User: I'm looking at a nanobody designed against an Enterococcus helicase, possibly just one domain of it. How does the starting design sit?

Target: MKKVIVQYGGVSLNRLCQQLEENQIHLNAYANQLLRHPQLSLSADKQRAACVIVPLKELGLPQGGSLTEIFAAAPSYGLTCCTLEMALHFRLSYRQLANSTGLKSQGKAPAAAITIASVPLEKTDDFPKGFYVRRIDGVDWLRGYTCDARHQFAPDDLFLFQRRDPLSERLN

Starting nanobody: EVQLVESGGGLVQAGGSLRLFCAASGFISSDNLAAWLRQAPGKRREWVALISPEGRRRYADSVKDRFTISRDNAKNTVSLQMNSLKPEDTAIYFCARWLGLVKVLWGQGTQVTVSS

Predicted complex (target, then binder):
């Protein structure tokens, strides 16, 4: 697991979108759907979160798994979802992604991508579940993704999770 | 409100076996990820076995080859066969169902105690 501090909050959505453009970070159509969603929540105050970049094989998923299996496994490792706001700030601060080609494997996350684990805004599978980040042909991307319950992520696929304080965890 | 109800817990000697059983108190769809988790005193709740609606099984390394998760979608039940039990398997065992990506229905738990 790779430790990352994500600083977020205290920045309007309009300012965040301006920063993405100023940093030449490109968005796909799914990312724009997430940004326009009326339930997208932003923090008024600056905050920081201890996060980890983790391959699925380190979550007890040596053959990978579905998004539901990933989210079911993460709490046993002291991990919880990030927010969509955290993904925006993460992309702006994390510029160390390895470059990849523009070719995309059908139904699979691209190589060297990091998926930001977050609670979906909609229940339907045809609406984006959240963001992932990658660098393609020298271009930095913040992208939205969809998947259904049958989709399988690979064991080396990378997810960003937030560390949970063990003392704040509830049994019920 | 629908609840999950675990049964089959109890006291067993090391090396013994138990079968846990999970049923719902009302209607829920059988098209969801099901799991058994456990929590020992002073420890985080940890998953031990997962089973998809299609029957794909996953196990934590600590229980692999000793525990078997099964589901009966027609009866909407989930079970956990626990063999070669060890004192470190002592915990409260919970049944869980994912009603959405992050919405989880939990059971009340059943105590399993493995004596040396």
């Amino acid at each position: 697991m790779k430790k990352v501090i994500v600083q977020y909050g205290g920045v309007s959505l309009n300012r965040l979108c301006q920063q993405l453009e100023e940093n030449q970070i490109h968005l796909n159509a799914y990312a724009n759907q997430l940004l326009r969603h009326p339930q997208l929540s932003l923090s008024a105050d600056k905050q920081r979160a201890a996060c980890v970049i983790v391959p699925l094989k380190e979550l007890g998923l040596p053959q990978g798994g579905s998004l539901t299996e990933i989210f079911a496994a993460a709490p046993s490792y002291g991990l919880t979802c990030c927010t969509l706001e955290m993904a925006l700030h993460f992309r702006l601060s994390y510029r160390q992604l390895a470059n990849s080609t523009g070719l995309k494997s059908q139904g699979k996350a691209p190589a060297a991508a990091i998926t930001i684990a977050s609670v979906p805004l909609e229940k339907t599978d045809d609406f984006p579940k959240g963001f992932y980040v990658r660098r393609i042909d020298g271009v930095d991307w913040l992208r939205g993704y969809t998947c259904d319950a049958r989709h399988q992520f690979a064991p080396d696929d990378l997810f960003l999770f937030q560390r949970r304080d063990p003392l704040s965890e509830r049994l019920n | 409100e629908v609840q999950l109800v675990e049964s089959g817990g109890g006291l067993v000697q090391a090396g013994g076996s138990l079968r846990l059983f999970c049923a719902a108190s009302g209607f829920i769809s059988s098209d969801n990820l099901a799991a058994w988790l456990r929590q020992a005193p002073g420890k985080r709740r940890e998953w031990v076995a997962l089973i998809s609606p299609e029957g794909r099984r996953r196990y934590a390394d600590s229980v692999k080859d000793r525990f078997t998760i099964s589901r009966d979608n027609a009866k909407n039940t989930v079970s956990l066969q626990m063999n070669s039990l060890k004192p470190e398997d002592t915990a409260i065992y919970f049944c869980a169902r994912w009603l959405g990506l992050v919405k989880v229905l939990w059971g009340q738990g059943t105590q399993v105690t493995v004596s040396s």

Advisor: All the structures and binding effects here are predicted by computation, not measured in a laboratory. Numbering runs sequentially along each chain, without an antibody scheme.

The nanobody covers a helical stretch of the target, from Leu67 to Tyr77. Its Leu33, in CDR1, rests on target Thr68 and Glu69, while its Arg58, in CDR2, forms a salt bridge with Glu69. In CDR3, Trp98, Leu101 and Val102 cover a largely nonpolar target patch: Leu67, Thr68, Phe71, Ala72, Val119 and Pro120. Framework residues, including Arg44 and Trp47, extend the interface.

User: What does Leu101→Ile do in the nanobody?

Advisor: Leu101 lies against target Leu67, Thr68, Phe71 and Pro120. Predicted affinity is lower with isoleucine, so the starting design stays. The candidate has no reliable pose, leaving no contacts to explain the drop.

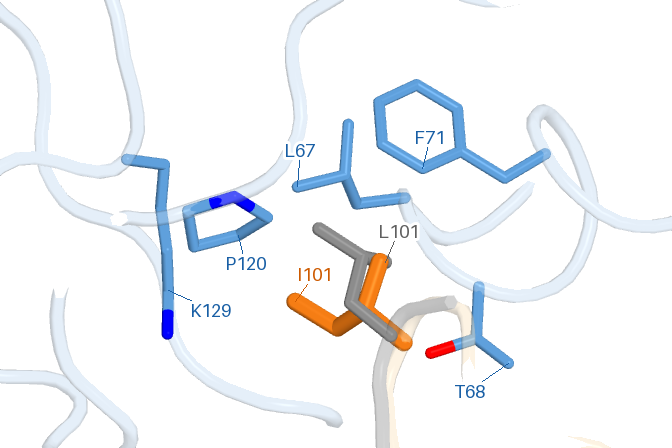
Leu101→Ile beside target Leu67, Thr68, Phe71 and Pro120, with the old side chain gray, the new one orange and target residues blue. Here and below, any dashes link polar atoms that lie close in one sampled model; the text goes by what most predictions agree on, which may be fewer bonds.

User: And Arg57→Ala?

Advisor: Arg57, in CDR2, has no consistent contact with the target. Predicted affinity is essentially unchanged, and the replacement is not kept. Alanine finds no partner either, suggesting that this side chain matters little. Binder Arg44 also stops packing against target Glu169, at no evident cost.

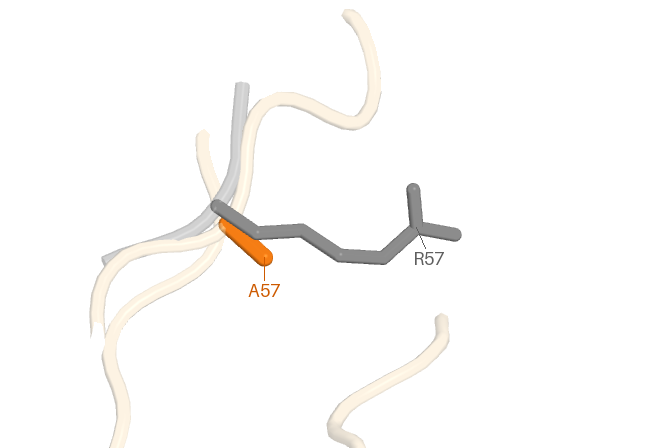
Arg57→Ala, with no target residue near enough to draw.

User: What about Tyr59→Val with Gly100→Asp?

Advisor: Neither Tyr59 in CDR2 nor Gly100 in CDR3 steadily touches the target. The predicted effect is strongly positive, and this becomes the best design so far, carrying both replacements forward.

Asp100 forms a salt bridge with target Lys123, while Val59 stays out of contact and binder Arg44 loses its packing against target Glu169. The new charge pair is a plausible source of the gain, but its effect cannot be separated from that of Val59.

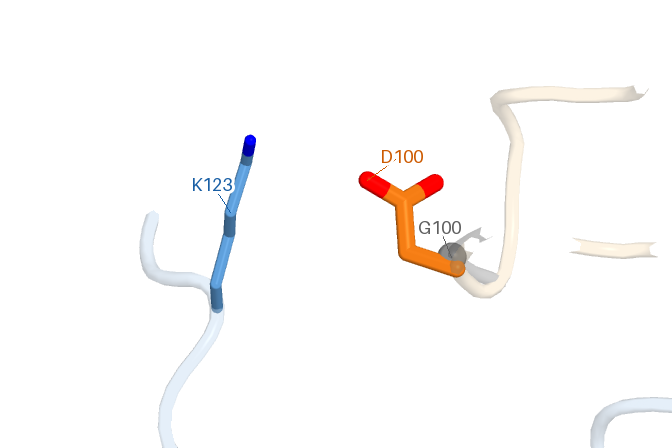
Gly100→Asp beside target Lys123.

User: How about Glu54→Asp with Asp100→Gly?

Advisor: Glu54, in CDR2, pairs with target Arg150, and Asp100 with target Lys123. This candidate has lower predicted affinity than the best design so far and is set aside. Both salt bridges disappear, and Gly100 only grazes target Thr68. Aspartate may be too short at 54, and glycine has no charge to offer; either loss could be responsible.

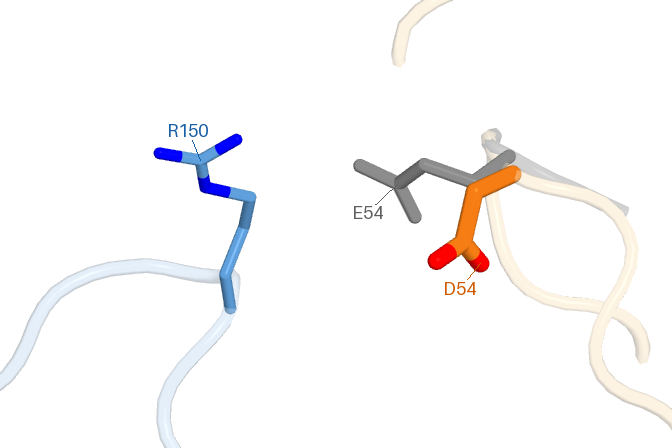
Glu54→Asp beside target Arg150.

User: What happens with Arg56→Leu and Asp100→Glu?

Advisor: In the best design so far, CDR2's Arg56 just brushes target Gln152, and Asp100 pairs with target Lys123. The predicted effect is negative, so neither replacement stays. Leu56 still brushes Gln152, and Glu100 keeps the salt bridge while also packing against Lys123. These contacts don't explain the decline.

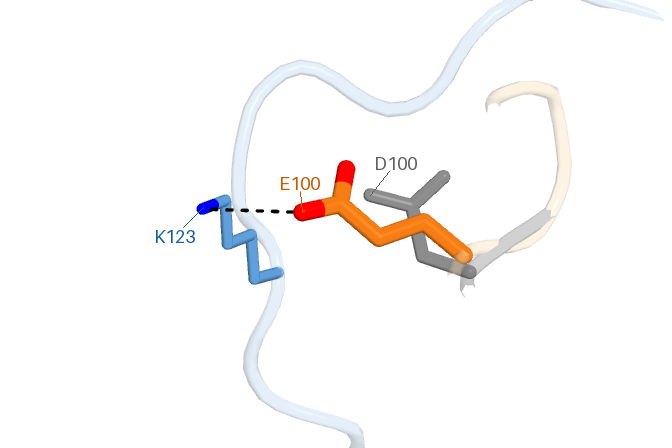
Asp100→Glu beside target Lys123.

User: And Ser52→Gly together with Arg56→Gln?

Advisor: Both are CDR2 residues with light contacts, Ser52 to target Glu69 and Arg56 to target Gln152. Predicted affinity is much lower, and the pair is dropped. No dependable pose emerges. Glycine might loosen the loop, and glutamine removes a positive charge near the acidic Glu69, but both explanations are conjecture.

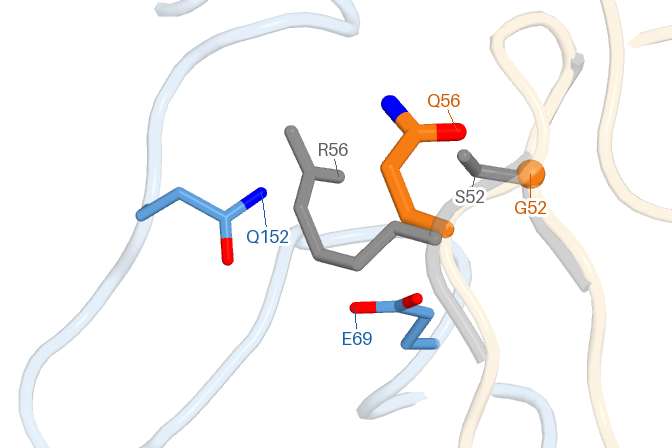
Ser52→Gly and Arg56→Gln with target Glu69 and Gln152.

User: What of Arg58→Leu with Leu101→Ile?

Advisor: Arg58 has several target partners: it lies against Leu61, pairs with Glu69, and hydrogen-bonds to Gln152 and the Gly64 backbone. Leu101 covers target Leu67, Thr68, Phe71 and Pro120. Together the replacements have a strongly negative predicted effect and are discarded.

Leu58 merely rests against Glu69, and Ile101 loses Thr68. Trading polar bonds for a hydrocarbon beside a carboxylate is probably costly, though Ile101 is already unfavorable alone in the starting design.

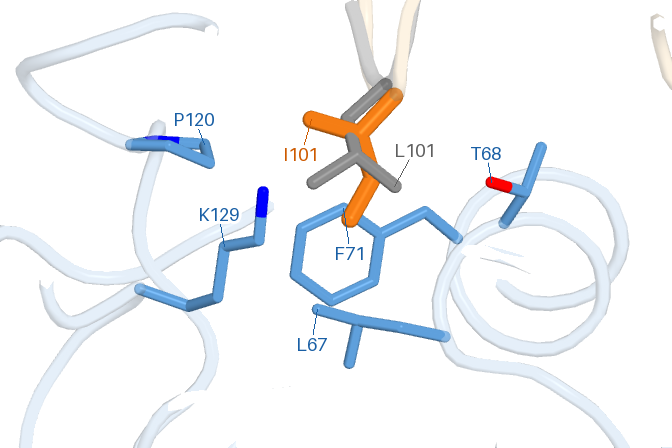
Leu101→Ile among target Leu67, Thr68, Phe71 and Pro120.

User: How does Leu33→Gln fare?

Advisor: Leu33 sits against Thr68 and Glu69 on the target helix. Glutamine gives much lower predicted affinity, so leucine stays. The pose is too uncertain to read contacts from. Even polar residues such as threonine and glutamate have carbon surfaces, which leucine may cover better than an amide can.

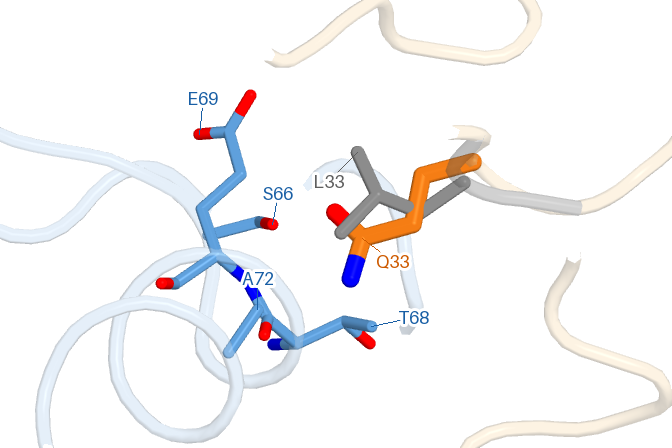
Leu33→Gln laid onto the earlier design's pose, near target Ser66, Thr68, Glu69 and Ala72.

User: And Leu33→His with Leu101→Gln?

Advisor: Leu33 touches target Thr68 and Glu69, and Leu101 the patch around target Phe71. The predicted effect is large and negative, and both leucines are retained. The candidate cannot be placed on the target with confidence. More polar side chains plausibly weaken the hydrophobic packing, although each one's share is unknown.

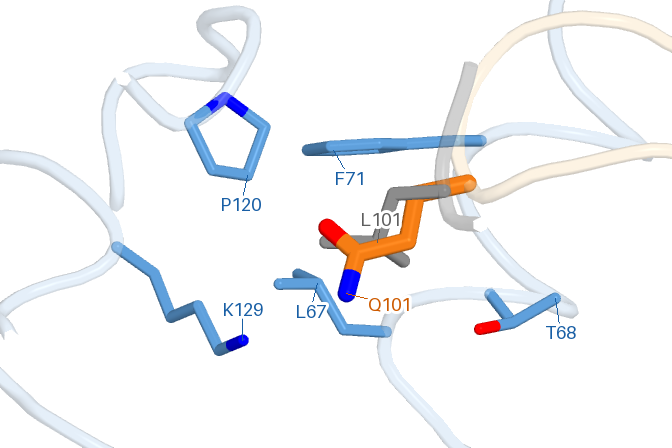
Leu101→Gln with target Leu67, Thr68, Phe71 and Pro120.

User: What does Ser52→Ala do?

Advisor: Ser52 makes only glancing contact with target Glu69. Predicted affinity is higher, and Ala52 joins Val59 and Asp100 in the best design so far.

Alanine has no steady target contact, and binder Glu54 loses its salt bridge to target Arg150, so these changes don't account for the gain. A small nonpolar side chain may favor a useful CDR2 shape. The Arg150 bridge, at least, appears dispensable.

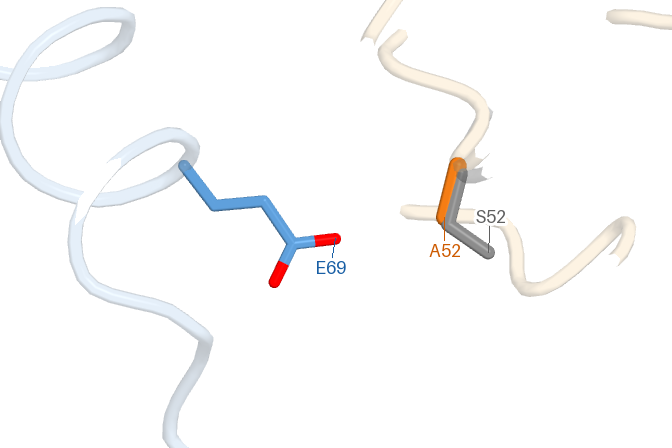
Ser52→Ala near target Glu69.

User: What about Leu101→Val?

Advisor: Leu101 spans target Leu67, Thr68, Phe71 and Pro120. With valine, predicted affinity is far lower, and the replacement is dropped. Val101 keeps the other partners but loses Thr68, while binder Arg56 gains a hydrogen bond to target Gln152. Valine and isoleucine both branch next to the backbone, so the patch seems to prefer leucine's more distant branch.

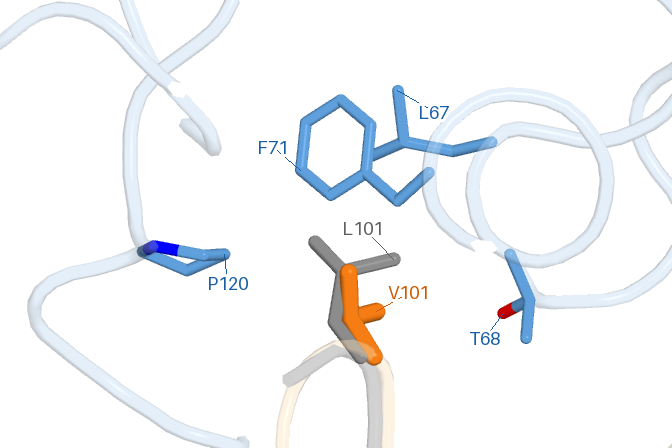
Leu101→Val beside target Leu67, Thr68, Phe71 and Pro120.

User: And Leu33→Ile?

Advisor: Leu33 rests on target Thr68 and Glu69. Its isomer has a strongly negative predicted effect and is not adopted. There is no trustworthy pose to inspect, but since size and hydrophobicity hardly change, shape is the likely issue.

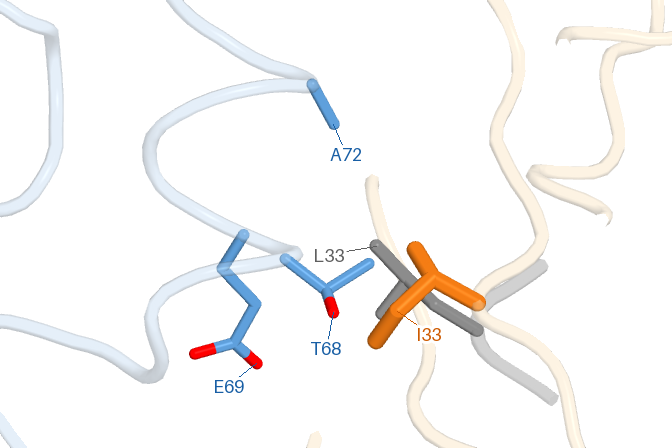
Leu33→Ile near target Thr68, Glu69 and Ala72.

User: How about Val59→Asn?

Advisor: Val59 has no regular partner on the target. The predicted effect is about neutral, and valine stays. Asn59 only skims target Gly60, which suggests a peripheral position that accepts either polarity.

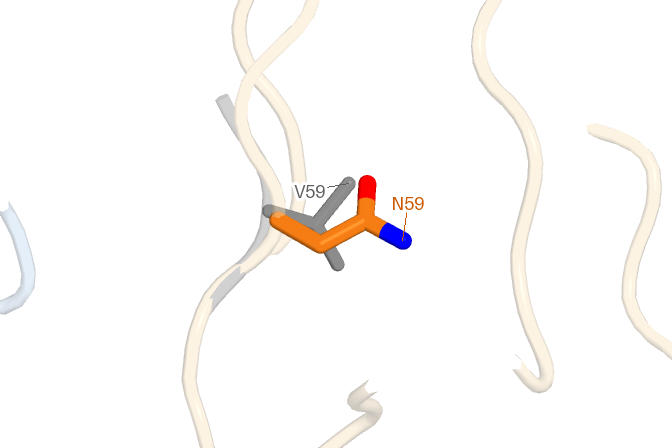
Val59→Asn, with no target residue close enough to be shown.

User: What comes of Leu33→Val with Val102→Ile?

Advisor: Leu33 contacts target Thr68 and Glu69, and Val102 contacts target Phe71 and Val119. Predicted affinity comes out much lower, so neither replacement is kept.

Val33 retains both partners, whereas Ile102 keeps only Val119. Elsewhere, binder Arg44 loses target Ser76, and binder Arg56 gains a hydrogen bond to target Gln152. The nanobody may sit a little differently. Other results at 33 cast suspicion on valine, but Ile102 could contribute too.

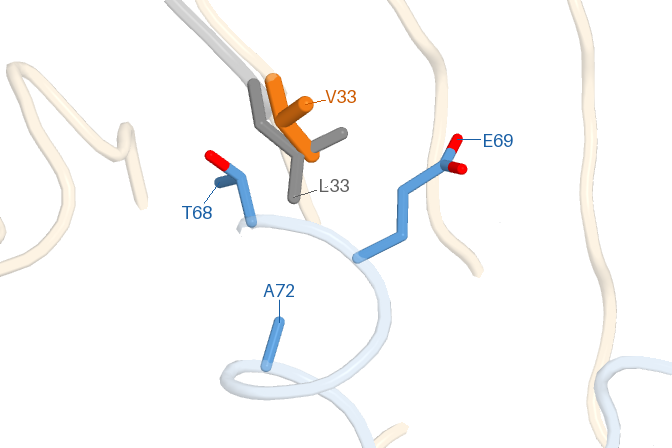
Leu33→Val beside target Thr68, Glu69 and Ala72.

User: And Arg56→Phe?

Advisor: In the best design so far, Arg56 now forms a salt bridge with target Glu69. The predicted effect of phenylalanine is strongly negative, so arginine remains. The pose is unresolved, but a bulky, uncharged ring probably suits this acidic spot poorly. That fits the leucine and glutamine candidates at 56, though each also carries another replacement.

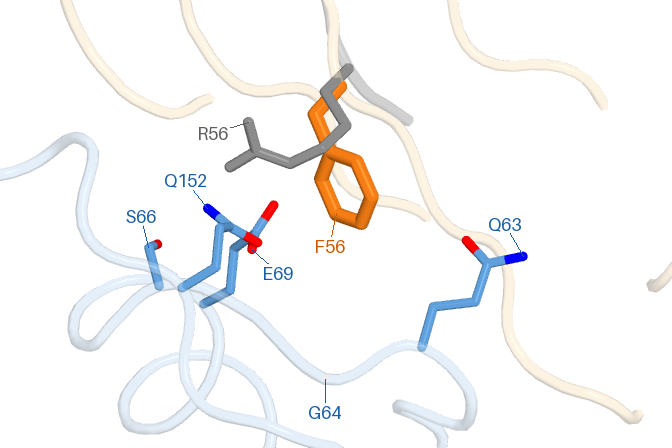
Arg56→Phe laid onto the earlier design's pose, near target Gln63, Gly64, Ser66, Glu69 and Gln152.

User: What does Arg58→Ser do?

Advisor: Arg58 reaches target Leu61, Glu69, Gln152 and the Gly64 backbone. Predicted affinity is lower, and serine is passed over. It only grazes Leu61 and Glu69, apparently too short to replace arginine's bonds. Binder Val102 also loses target Phe71, while binder Arg56 picks up a hydrogen bond to Gln152.

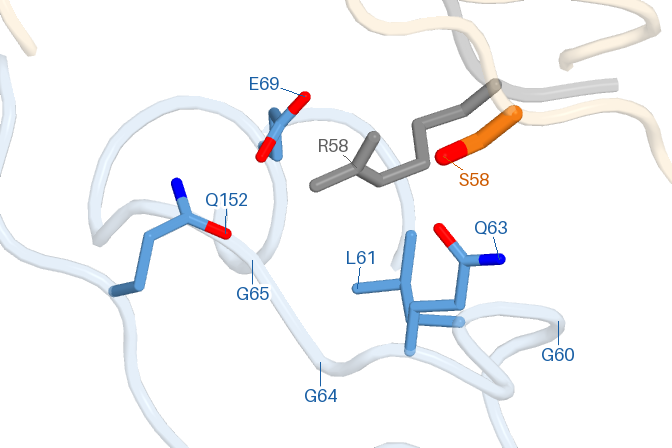
Arg58→Ser among target Leu61, Gly64, Glu69 and Gln152.

User: And Arg58→Gly?

Advisor: The same arginine lies against target Leu61 and bonds to target Gly64, Glu69 and Gln152. Here the predicted effect is strongly negative, and the best design so far is unchanged. No clear pose is found. Removing the side chain presumably forfeits its interactions and may make CDR2 more flexible.

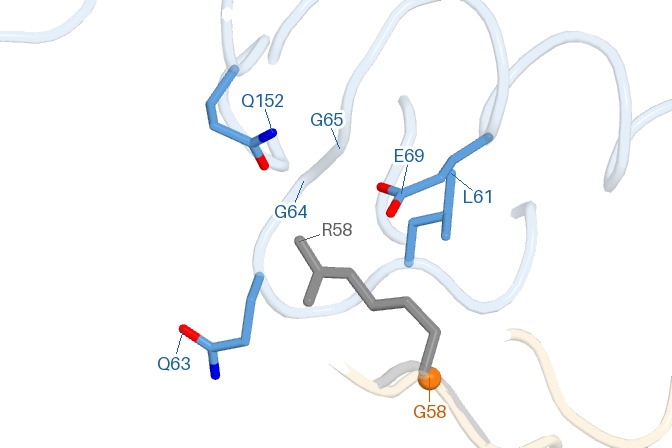
Arg58→Gly with target Leu61, Gly64, Glu69 and Gln152.

User: What about Arg58→His?

Advisor: Arg58 again starts with its salt bridge to target Glu69 and its contacts with target Leu61, Gly64 and Gln152. Histidine gives higher predicted affinity and is carried forward.

His58 packs against Leu61 and Glu69 and hydrogen-bonds to Glu69, without the salt bridge or the bonds to Gly64 and Gln152. Its ring seems to combine packing with a polar bond, as arginine does and as leucine, serine and glycine fail to do here.

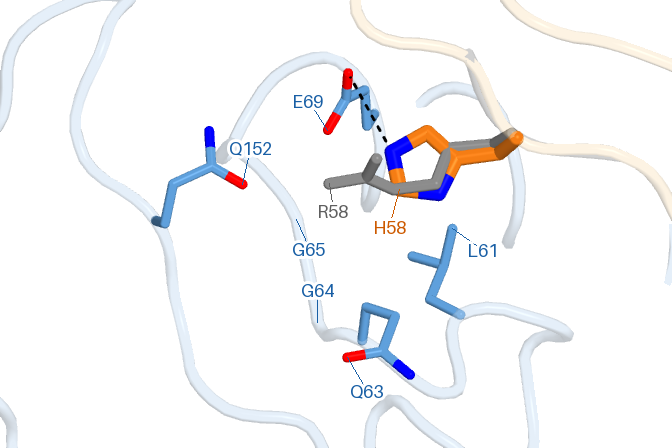
Arg58→His beside target Leu61, Gly64, Glu69 and Gln152.

User: Which design is best overall?

Advisor: The one carrying Ser52→Ala, Arg58→His, Tyr59→Val and Gly100→Asp. Its predicted affinity is much higher than the starting design's, and its interface is modelled with confidence.

Final nanobody: EVQLVESGGGLVQAGGSLRLFCAASGFISSDNLAAWLRQAPGKRREWVALIAPEGRRHVADSVKDRFTISRDNAKNTVSLQMNSLKPEDTAIYFCARWLDLVKVLWGQGTQVTVSS

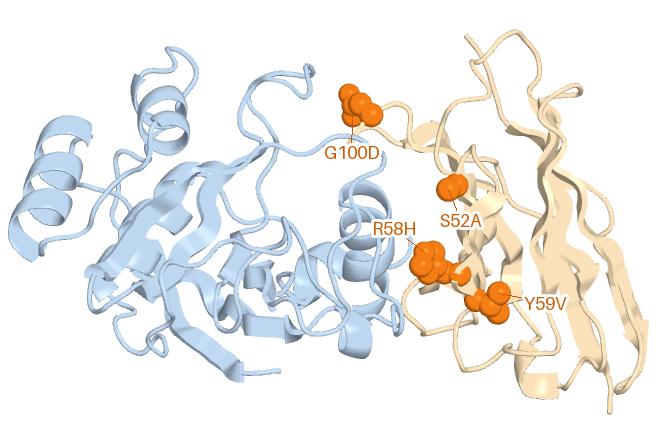
The whole final complex, with the target pale blue, the binder pale orange and the side chains that differ from the start as orange spheres.

User: So what does this target want from a binder?

Advisor: The predictions favor leucine at binder position 33, against target Thr68 and Glu69, and at 101, against target Leu67, Thr68, Phe71 and Pro120. Around Glu69, they favor a positive arginine at binder position 56 and a side chain at 58 that both packs and hydrogen-bonds, with histidine the best of those tried. Alanine is preferred at 52. Binder Asp100 appears to suit target Lys123, though its benefit is never isolated.

Binder Arg44, Trp47, Leu50 and Trp98 also carry the modelled interface but are never varied, and Val102 changes only as part of a pair. Binder positions 57 and 59 look more tolerant.

The predictions argue against polar side chains or ones branched next to the backbone at 33 and 101, against removing the charge at 56, and against tiny or purely aliphatic residues at 58.